Substitutions in an antibody Fv modelled against a RelE/ParE family toxin

The starting design is an antibody Fv modelled on a type II toxin-antitoxin system RelE/ParE family toxin from Gammaproteobacteria. All structures and outcomes here are a model's predictions, and none has been tested experimentally.

Target sequence: LKQFDDSFWLLAENPDIGKACDEIRNGYRKFPQGSHVIFYRQIGSQNIEIIRILHKSMDVNPIFGA

Starting design: VH: EVQLQQSGTVLARPGASVKMSCEASGYTFTDIAIHWVKQRPGQGLEWIGAIYLEDGETSYIQKFKGKAKLTAVTSTTSVYMELSSLTNEDSAVYYCTLFDFRPLQAYWGQGTLVTVSA VL: EIVLTQSPVTLSVTPGDSVSLSCRASRDISGLLHWFQQTSHESPRLLIKYARIRASGIPSRFSGSGSGTDFTLSINSVETEDFGMYFCQQVDSEPETFGGGTKLEIK

Here is the predicted structure of the unmutated complex.
Amino acid sequence: LKQFDDSFWLLAENPDIGKACDEIRNGYRKFPQGSHVIFYRQIGSQNIEIIRILHKSMDVNPIFGA
Amino acid sequence: EVQLQQSGTVLARPGASVKMSCEASGYTFTDIAIHWVKQRPGQGLEWIGAIYLEDGETSYIQKFKGKAKLTAVTSTTSVYMELSSLTNEDSAVYYCTLFDFRPLQAYWGQGTLVTVSA
Amino acid sequence: EIVLTQSPVTLSVTPGDSVSLSCRASRDISGLLHWFQQTSHESPRLLIKYARIRASGIPSRFSGSGSGTDFTLSINSVETEDFGMYFCQQVDSEPETFGGGTKLEIK
């Protein structure tokens, strides 16, 4: 899964390029990759935590406790 | 070396269909999307849609729903676009593209010229 | 559908000038915007990914900035090979859309 791995490196180096999704959880960001969306948060100046990787068609509310 | 090789020029009549191909040689990973872009002579770039090779899912801009159909060969980086009910408005160059993160690069095919007879 | 508006439509400059090209999105797309160059008779070339990250092999005279709705591509000291069309593309949401382009031409 080259592009997933490469996108994780990109996000670690550039944590702010994902779109803020505070409406789900404060501090979460989302970033599209392939048919999926990477949900992550910044935990340091160039450190991130990958929260979940969800298919674009999935309803996020049941997953994040809406 | 990564190359997106597209099929050759198409001359078609109004009302016909055309199927064109795009193969990403030198690239063996399937967690990618192949995007398709239209460019009429002297005009800008128009996104048609994408096919996601990991699961075969497709996405289209509304204008091209029912006009374009994207398919892929299972477990390969070969994709096809079929345009139906051709009109003069479909005369254009059609590109396929692939984006990579490392190296940070975009690969574009050489384009397929479609000319609908007029 | 997110609309990208590029300005100016045409920019006439002399080699050596520094220029800025604008792309404005109809809604917040964070940094999810790419810039492409298309010189005559060739496929587009990626210049800037995600608003500010130069693609591999792109000269340092090209830079990108902006986030949200307002984005800028800057070219310091335009060279003769830089003349052509410049397009922005948003990748925040499908359908992924392009701007109408800016033509950079020799004065």
């Amino acid at each position: 899964l080259k592009q997933f791995d490469d996108s994780f490196w990109l996000l670690a180096e550039n944590p702010d390029i994902g779109k803020a999704c505070d409406e789900i959880r404060n501090g979460y960001r989302k970033f599209p990759q392939g048919s999926h969306v990477i949900f992550y948060r910044q935990i340091g100046s160039q450190n991130i935590e990958i929260i979940r990787i969800l298919h674009k068609s999935m309803d996020v509310n049941p997953i994040f406790g809406a | 070396e990564v190359q997106l090789q597209q099929s050759g020029t198409v001359l078609a009549r109004p009302g016909a269909s055309v199927k064109m191909s795009c193969e990403a040689s030198g690239y063996t990973f399937t967690d990618i999307a192949i995007h398709w872009v239209k460019q009429r002579p002297g005009q800008g770039l128009e996104w048609i849609g994408a096919i996601y090779l990991e699961d075969g899912e497709t996405s289209y801009i509304q204008k091209f729903k029912g006009k374009a159909k994207l398919t892929a060969v299972t477990s390969t980086t070969s994709v096809y676009m079929e345009l139906s009910s051709l009109t003069n408005e479909d005369s254009a160059v059609y590109y396929c593209t692939l984006f990579d993160f490392r190296p940070l690069q975009a690969y574009w095919g050489q384009g397929t010229l479609v000319t609908v007879s007029a | 559908e997110i609309v990208l508006t590029q300005s100016p439509v045409t920019l006439s400059v002399t080699p050596g000038d520094s220029v800025s090209l604008s792309c404005r999105a109809s809604r917040d797309i964070s940094g999810l915007l790419h810039w492409f160059q298309q010189t005559s008779h060739e496929s587009p070339r990626l210049l800037i990914k995600y608003a500010r990250i130069r693609a591999s092999g792109i000269p340092s005279r090209f830079s990108g900035s902006g986030s949200g709705t307002d984005f800028t591509l800057s070219i310091n000291s335009v060279e003769t090979e830089d003349f052509g069309m410049y397009f922005c593309q948003q990748v925040d949401s499908e359908p992924e859309t392009f701007g109408g382009g800016t033509k950079l031409e020799i004065k």

Binder residues are marked HC for heavy chain or LC for light chain, and numbering is sequential along each chain. HC D31 lies against the target's first few residues, HC F101 rests on its helix and on F31, and CDR-H2 reaches its S35, H36, H55 and K56. The light chain covers the target loop from N14 to K19, with LC L32 and LC Y50 meeting target F31 nearby. Each trial is compared with the parent sequence, the best design so far.

Trial 1 makes two LC substitutions, I to L at position 29 and I to L at position 53, and by the model the design is more likely to bind. LC position 29, in CDR-L1, has no lasting target contact with either residue, and LC position 53, in CDR-L2, leans on target N14 with both. Leucine keeps the hydrophobic bulk while moving the branch away from the backbone, but the contacts do not explain the gain or say which substitution supplies it. Both enter the parent sequence.

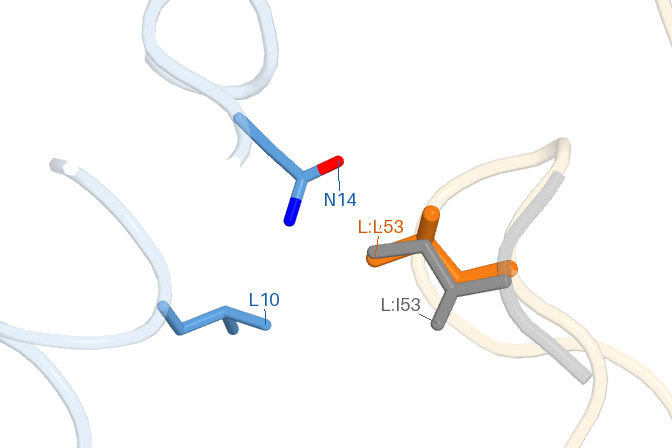
LC I to L at position 53, with the old side chain in gray, the new one in orange, and target L10 and N14 in blue. Each close-up shows one of several predicted models, with close polar atoms joined by dashes; only those that persist from model to model count as bonds in the text.

Trial 2 changes P to R at HC position 103, which makes predicted binding far more likely. Neither residue at this CDR-H3 position holds onto the target, yet the heavy chain's contacts shift. HC D31 leaves target L1, settles against target G34 and hydrogen bonds to the backbone and side chain of target S35. HC Y27 and HC F29 let go of target Q3 and K2, respectively. Removing proline's backbone constraint may allow a better seating. The arginine is carried forward.

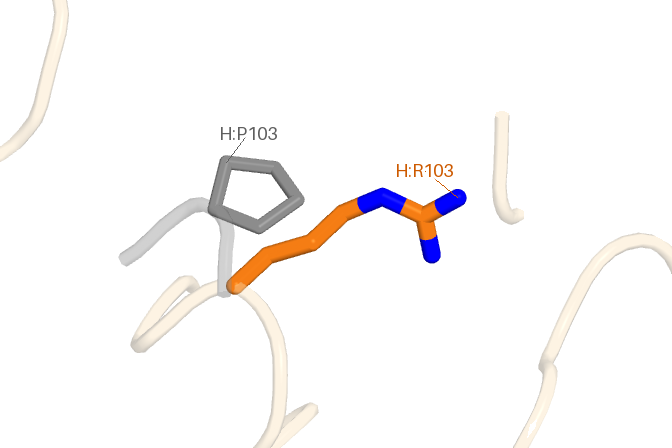
HC P to R at position 103, with the old binder laid onto the new pose and no target residue near enough to draw.

Trial 3 puts S to N at LC position 93, and the model finds binding about as likely as before. Both small polar residues at this CDR-L3 position stay clear of the target. LC D28 gains some packing against target K19, with no evident benefit. The parent sequence stands.

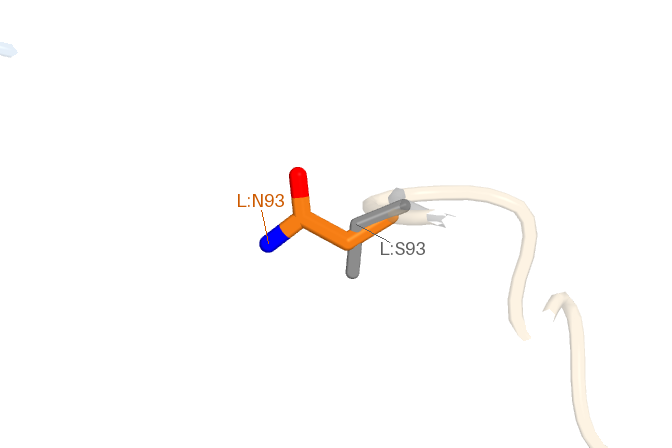
LC S to N at position 93, with no target residue close enough to show.

Trial 4 combines D to S at HC position 55 with L to V at LC position 53, and the result is less likely to bind, by the model. The CDR-H2 aspartate only grazes target H55, and serine makes no lasting contact. The shorter valine meets target L10 instead of N14. Meanwhile HC F101 comes off target F31 and LC L32 comes off target I17. That lost hydrophobic packing may outweigh the contacts gained elsewhere, though neither substitution can be singled out. Neither is kept.

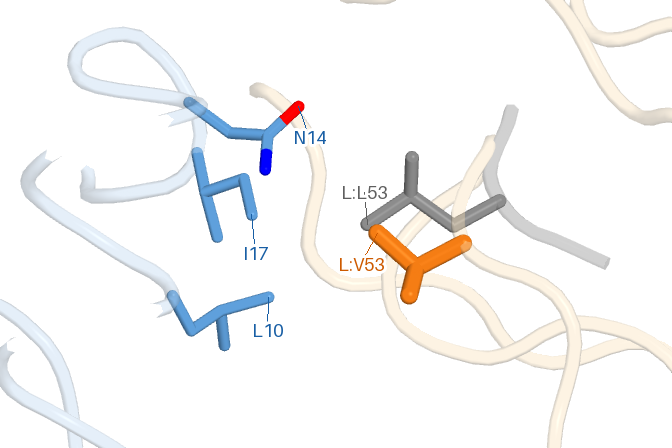
LC L to V at position 53, near target L10, N14 and I17.

Trial 5 pairs Y to I at HC position 52 with S to Y at LC position 30, and the model rates the design far less likely to bind. The CDR-H2 tyrosine spans target G34, S35 and K56, whereas isoleucine reaches only S35. In CDR-L1, the new tyrosine lies across target G18, K19 and A20 but gives up serine's hydrogen bond to the G18 backbone. LC D28 also loses its backbone hydrogen bond to target K19. Either substitution could be responsible, and both are dropped.

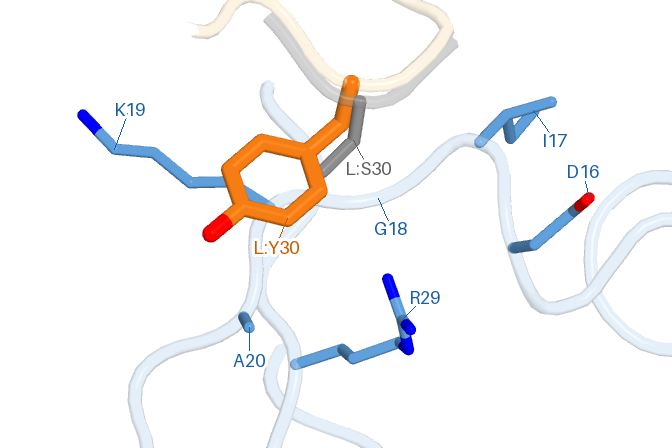
LC S to Y at position 30, beside target G18, K19, A20 and R29.

Trial 6, D to Q at HC position 31, leaves the predicted chance of binding essentially unchanged. The CDR-H1 aspartate sits against target G34 and S35, hydrogen bonding to S35 and H36. The longer, neutral glutamine keeps a bond to target H36 and trades S35 for Q3. This suggests that hydrogen bonding matters more here than negative charge. The parent sequence retains aspartate.

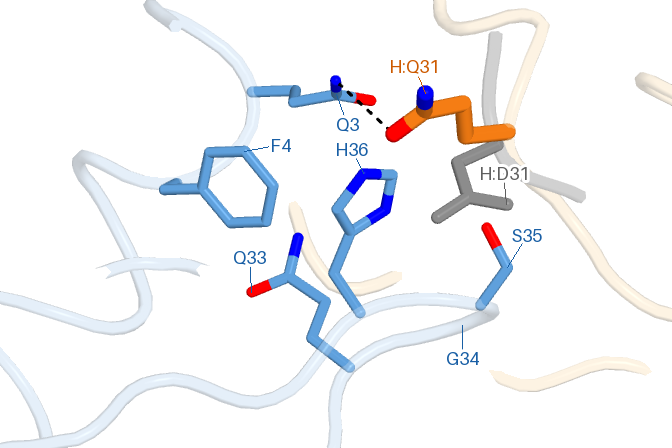
HC D to Q at position 31, among target Q3, G34, S35 and H36.

Trial 7 makes D to L at LC position 28 and Y to F at LC position 50, and binding is neither more nor less likely, by the model. Leucine merely brushes target K19, without the backbone hydrogen bond seen with aspartate. In CDR-L2, phenylalanine covers target L10, I17 and F31 just as tyrosine does, so the ring appears to matter more than its hydroxyl. The pair is not carried forward.

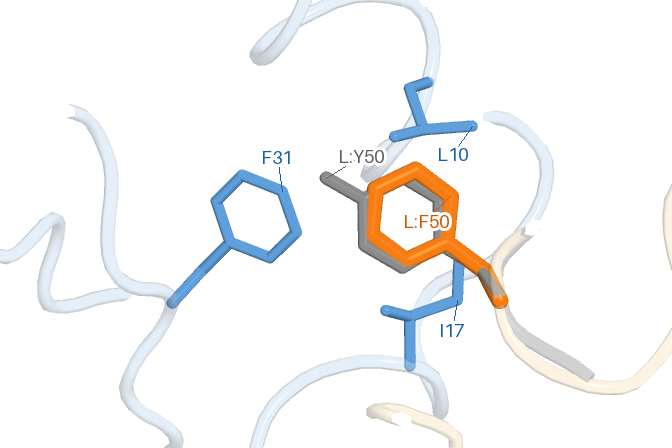
LC Y to F at position 50, against target L10, I17 and F31.

Trial 8 changes S to E at LC position 30, and the design becomes far less likely to bind, by the model. Glutamate lies against target G18 and K19 and forms a salt bridge with target R29, but the hydrogen bond to the G18 backbone disappears. A short hydroxyl side chain probably fits this close approach to the loop better than a long, charged one, even when the charge finds a partner. Serine stays.

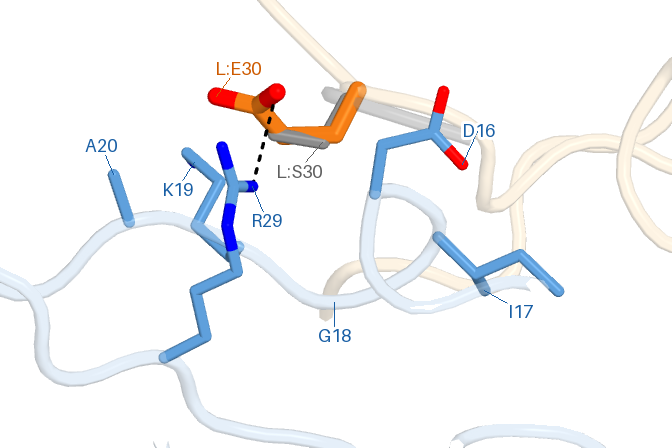
LC S to E at position 30, with target G18, K19 and R29 nearby.

Trial 9 brings together E to D at HC position 57 and R to K at LC position 52, and the model judges binding more likely. Both substitutions preserve charge. Neither acid at the CDR-H2 position engages the target, and the CDR-L2 lysine lacks arginine's salt bridge to target D16. HC F29 now rests on target K2 and Q3, while HC E54 loses its hydrogen bond to target S35. Similar shifts accompany trial 7 without any gain, so the contacts leave this result unexplained. Both substitutions join the parent sequence.

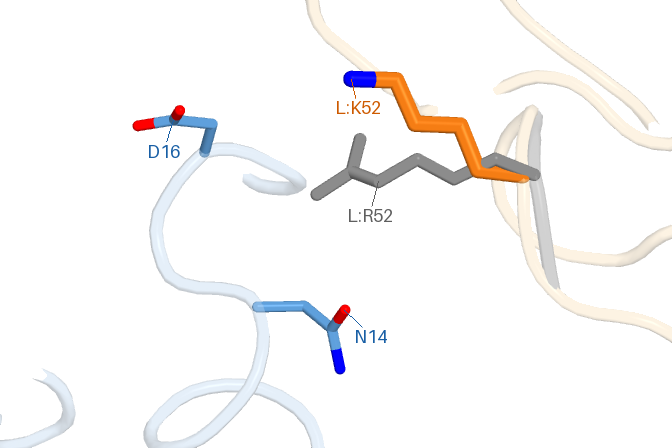
LC R to K at position 52, near target N14 and D16.

Trial 10 makes two neighboring LC substitutions, S to D at position 30 and G to L at position 31, after which predicted binding is far less likely. In the parent sequence, the serine hydrogen bonds to the backbone of target G18, and the glycine pairs backbone to backbone with target I17. The model cannot place the variant reliably, so there are no new contacts to read. Added charge or bulk may prevent the loops from meeting closely. Both are discarded.

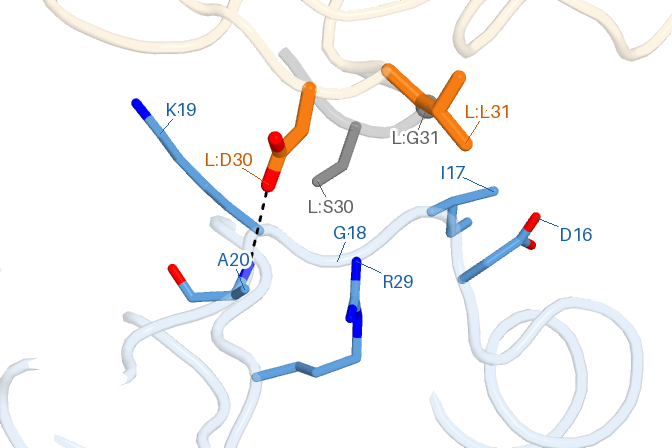
LC S to D at position 30 and G to L at position 31, by the target loop from D16 to A20.

Trial 11 substitutes L to V at LC position 32, leaving the design far less likely to bind, by the model. This CDR-L1 leucine nestles among target I17, F31 and P32, while valine reaches only P32. Being hydrophobic is apparently insufficient without the length to fill the space. LC K52 gains a salt bridge to target D16, which does not make up the loss. Leucine remains.

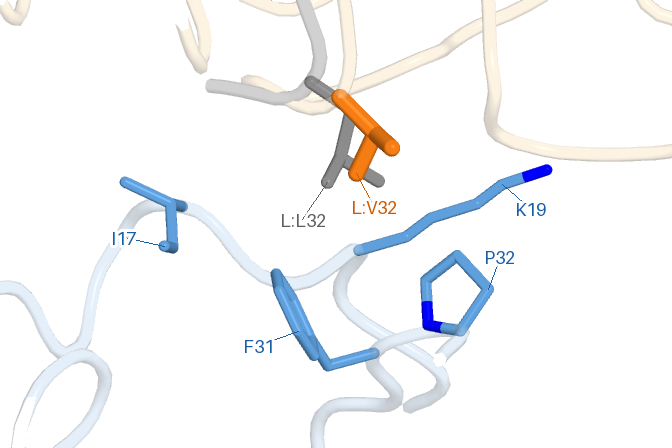
LC L to V at position 32, facing target I17, F31 and P32.

Trial 12 makes D to R at HC position 31 and F to L at HC position 101, and the model finds binding far less likely. Arginine only leans on target Q3, without aspartate's hydrogen bonds to target S35 and H36. In CDR-H3, phenylalanine contacts target F31 and Q33, but leucine keeps only Q33. Both the polar and the aromatic losses are plausible causes, and this trial cannot separate them. The parent sequence is unchanged.

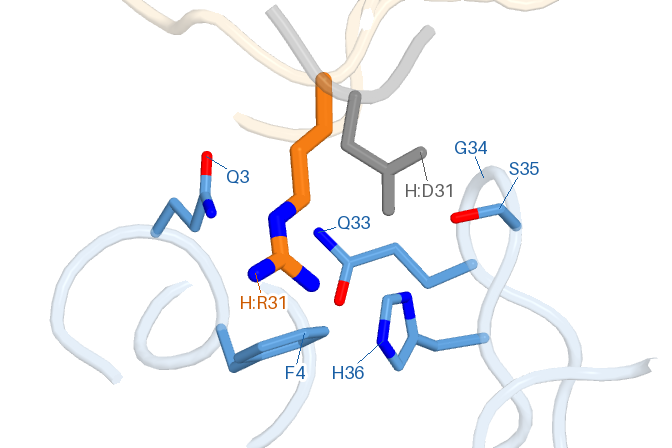
HC D to R at position 31, near target Q3, G34, S35 and H36.

Trial 13, F to Y at HC position 101, gives a design about as likely to bind as the parent sequence, by the model. Tyrosine preserves the packing on target F31 and Q33 and adds a hydrogen bond to the backbone of target P32. The ring seems to do the work, and the new bond may only repay the cost of taking the hydroxyl out of water. Phenylalanine is retained.

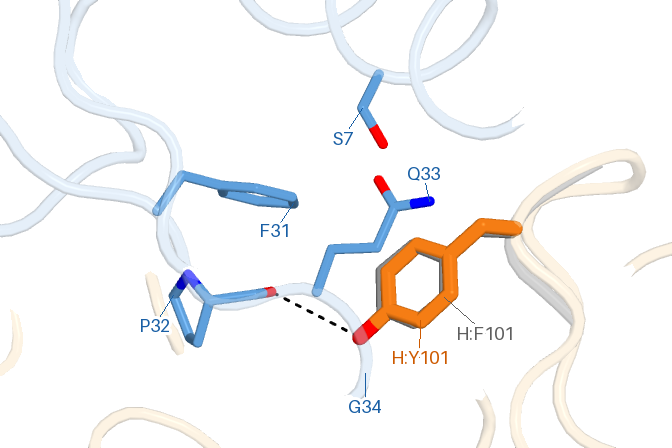
HC F to Y at position 101, beside target F31, P32 and Q33.

Trial 14 combines R to Y at HC position 102 with D to Q at LC position 28, and predicted binding is less likely. The CDR-H3 arginine forms a salt bridge with D6 on the target helix, which tyrosine scarcely reaches. Glutamine only skims target K19, and the backbone hydrogen bond there is gone. Trial 7 loses that same bond without a net cost, which points toward the salt bridge as the cause, though neither substitution is tested alone. Neither is adopted.

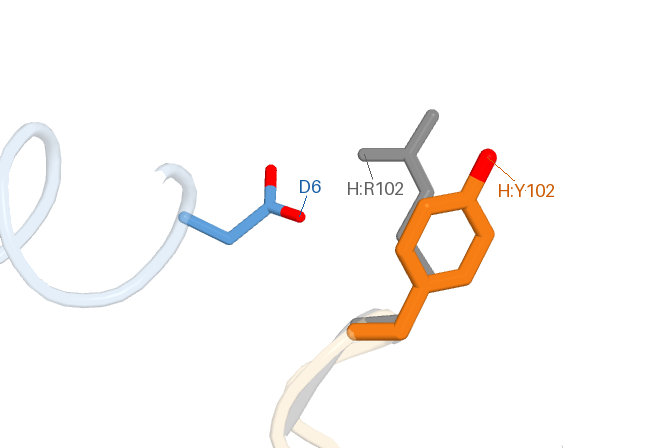
HC R to Y at position 102, next to target D6.

Trial 15 changes L to G at LC position 32, and by the model the design is far less likely to bind. Glycine removes the side chain that fits among target I17, F31 and P32, and no dependable pose emerges. As with valine, too little hydrophobic bulk is the likely problem, perhaps compounded by a more flexible loop. The substitution is not kept.

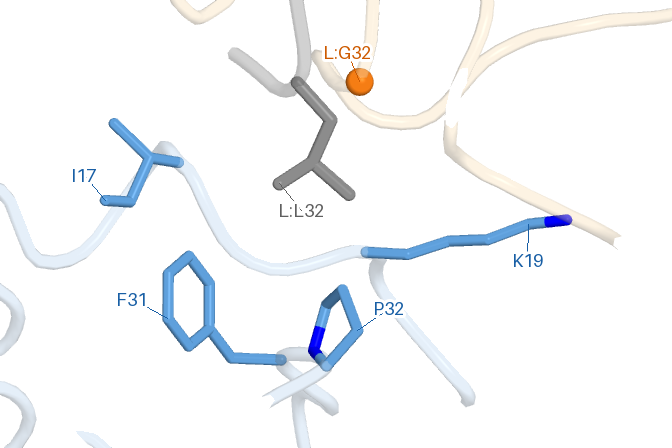
LC L to G at position 32, opposite target I17, F31 and P32.

The best design overall is the parent sequence established in trial 9. It carries HC R103 and D57 and LC L29, K52 and L53. By the model it is far more likely to bind than the starting design, and its interface is predicted with confidence.

Final design: VH: EVQLQQSGTVLARPGASVKMSCEASGYTFTDIAIHWVKQRPGQGLEWIGAIYLEDGDTSYIQKFKGKAKLTAVTSTTSVYMELSSLTNEDSAVYYCTLFDFRRLQAYWGQGTLVTVSA VL: EIVLTQSPVTLSVTPGDSVSLSCRASRDLSGLLHWFQQTSHESPRLLIKYAKLRASGIPSRFSGSGSGTDFTLSINSVETEDFGMYFCQQVDSEPETFGGGTKLEIK

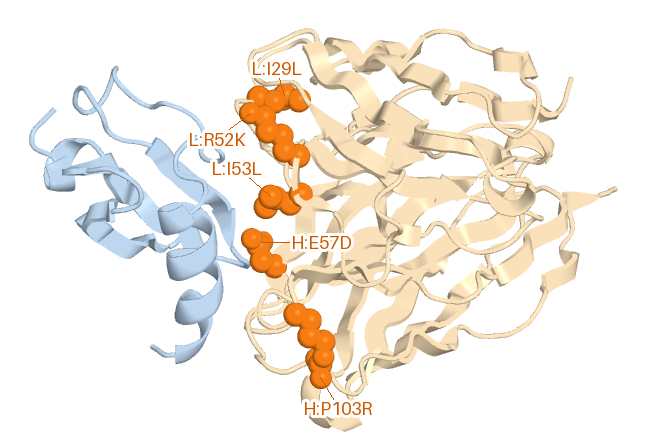
The whole final complex, with the target in pale blue, the binder in pale orange and side chains that differ from the start as orange spheres.

The predictions favor a binder that covers the target's hydrophobic patch of L10, I17, F31 and P32. That means leucine at LC position 32 and an aromatic ring, phenylalanine or tyrosine, at LC position 50 and HC position 101. Beside the patch, they favor small residues, LC S30 and G31, that hydrogen bond to the backbone of target G18 and I17.

On the heavy chain, they favor a hydrogen-bonding aspartate or glutamine at position 31 near target H36, and arginine over proline at position 103, despite its lack of direct contact. HC Y52 across target G34, S35 and K56 and HC R102 opposite target D6 also look worth keeping, although that evidence comes from paired substitutions. The predictions argue against shortening LC L32, putting bulk or negative charge at LC position 30, and trading close packing or backbone hydrogen bonds for a new salt bridge.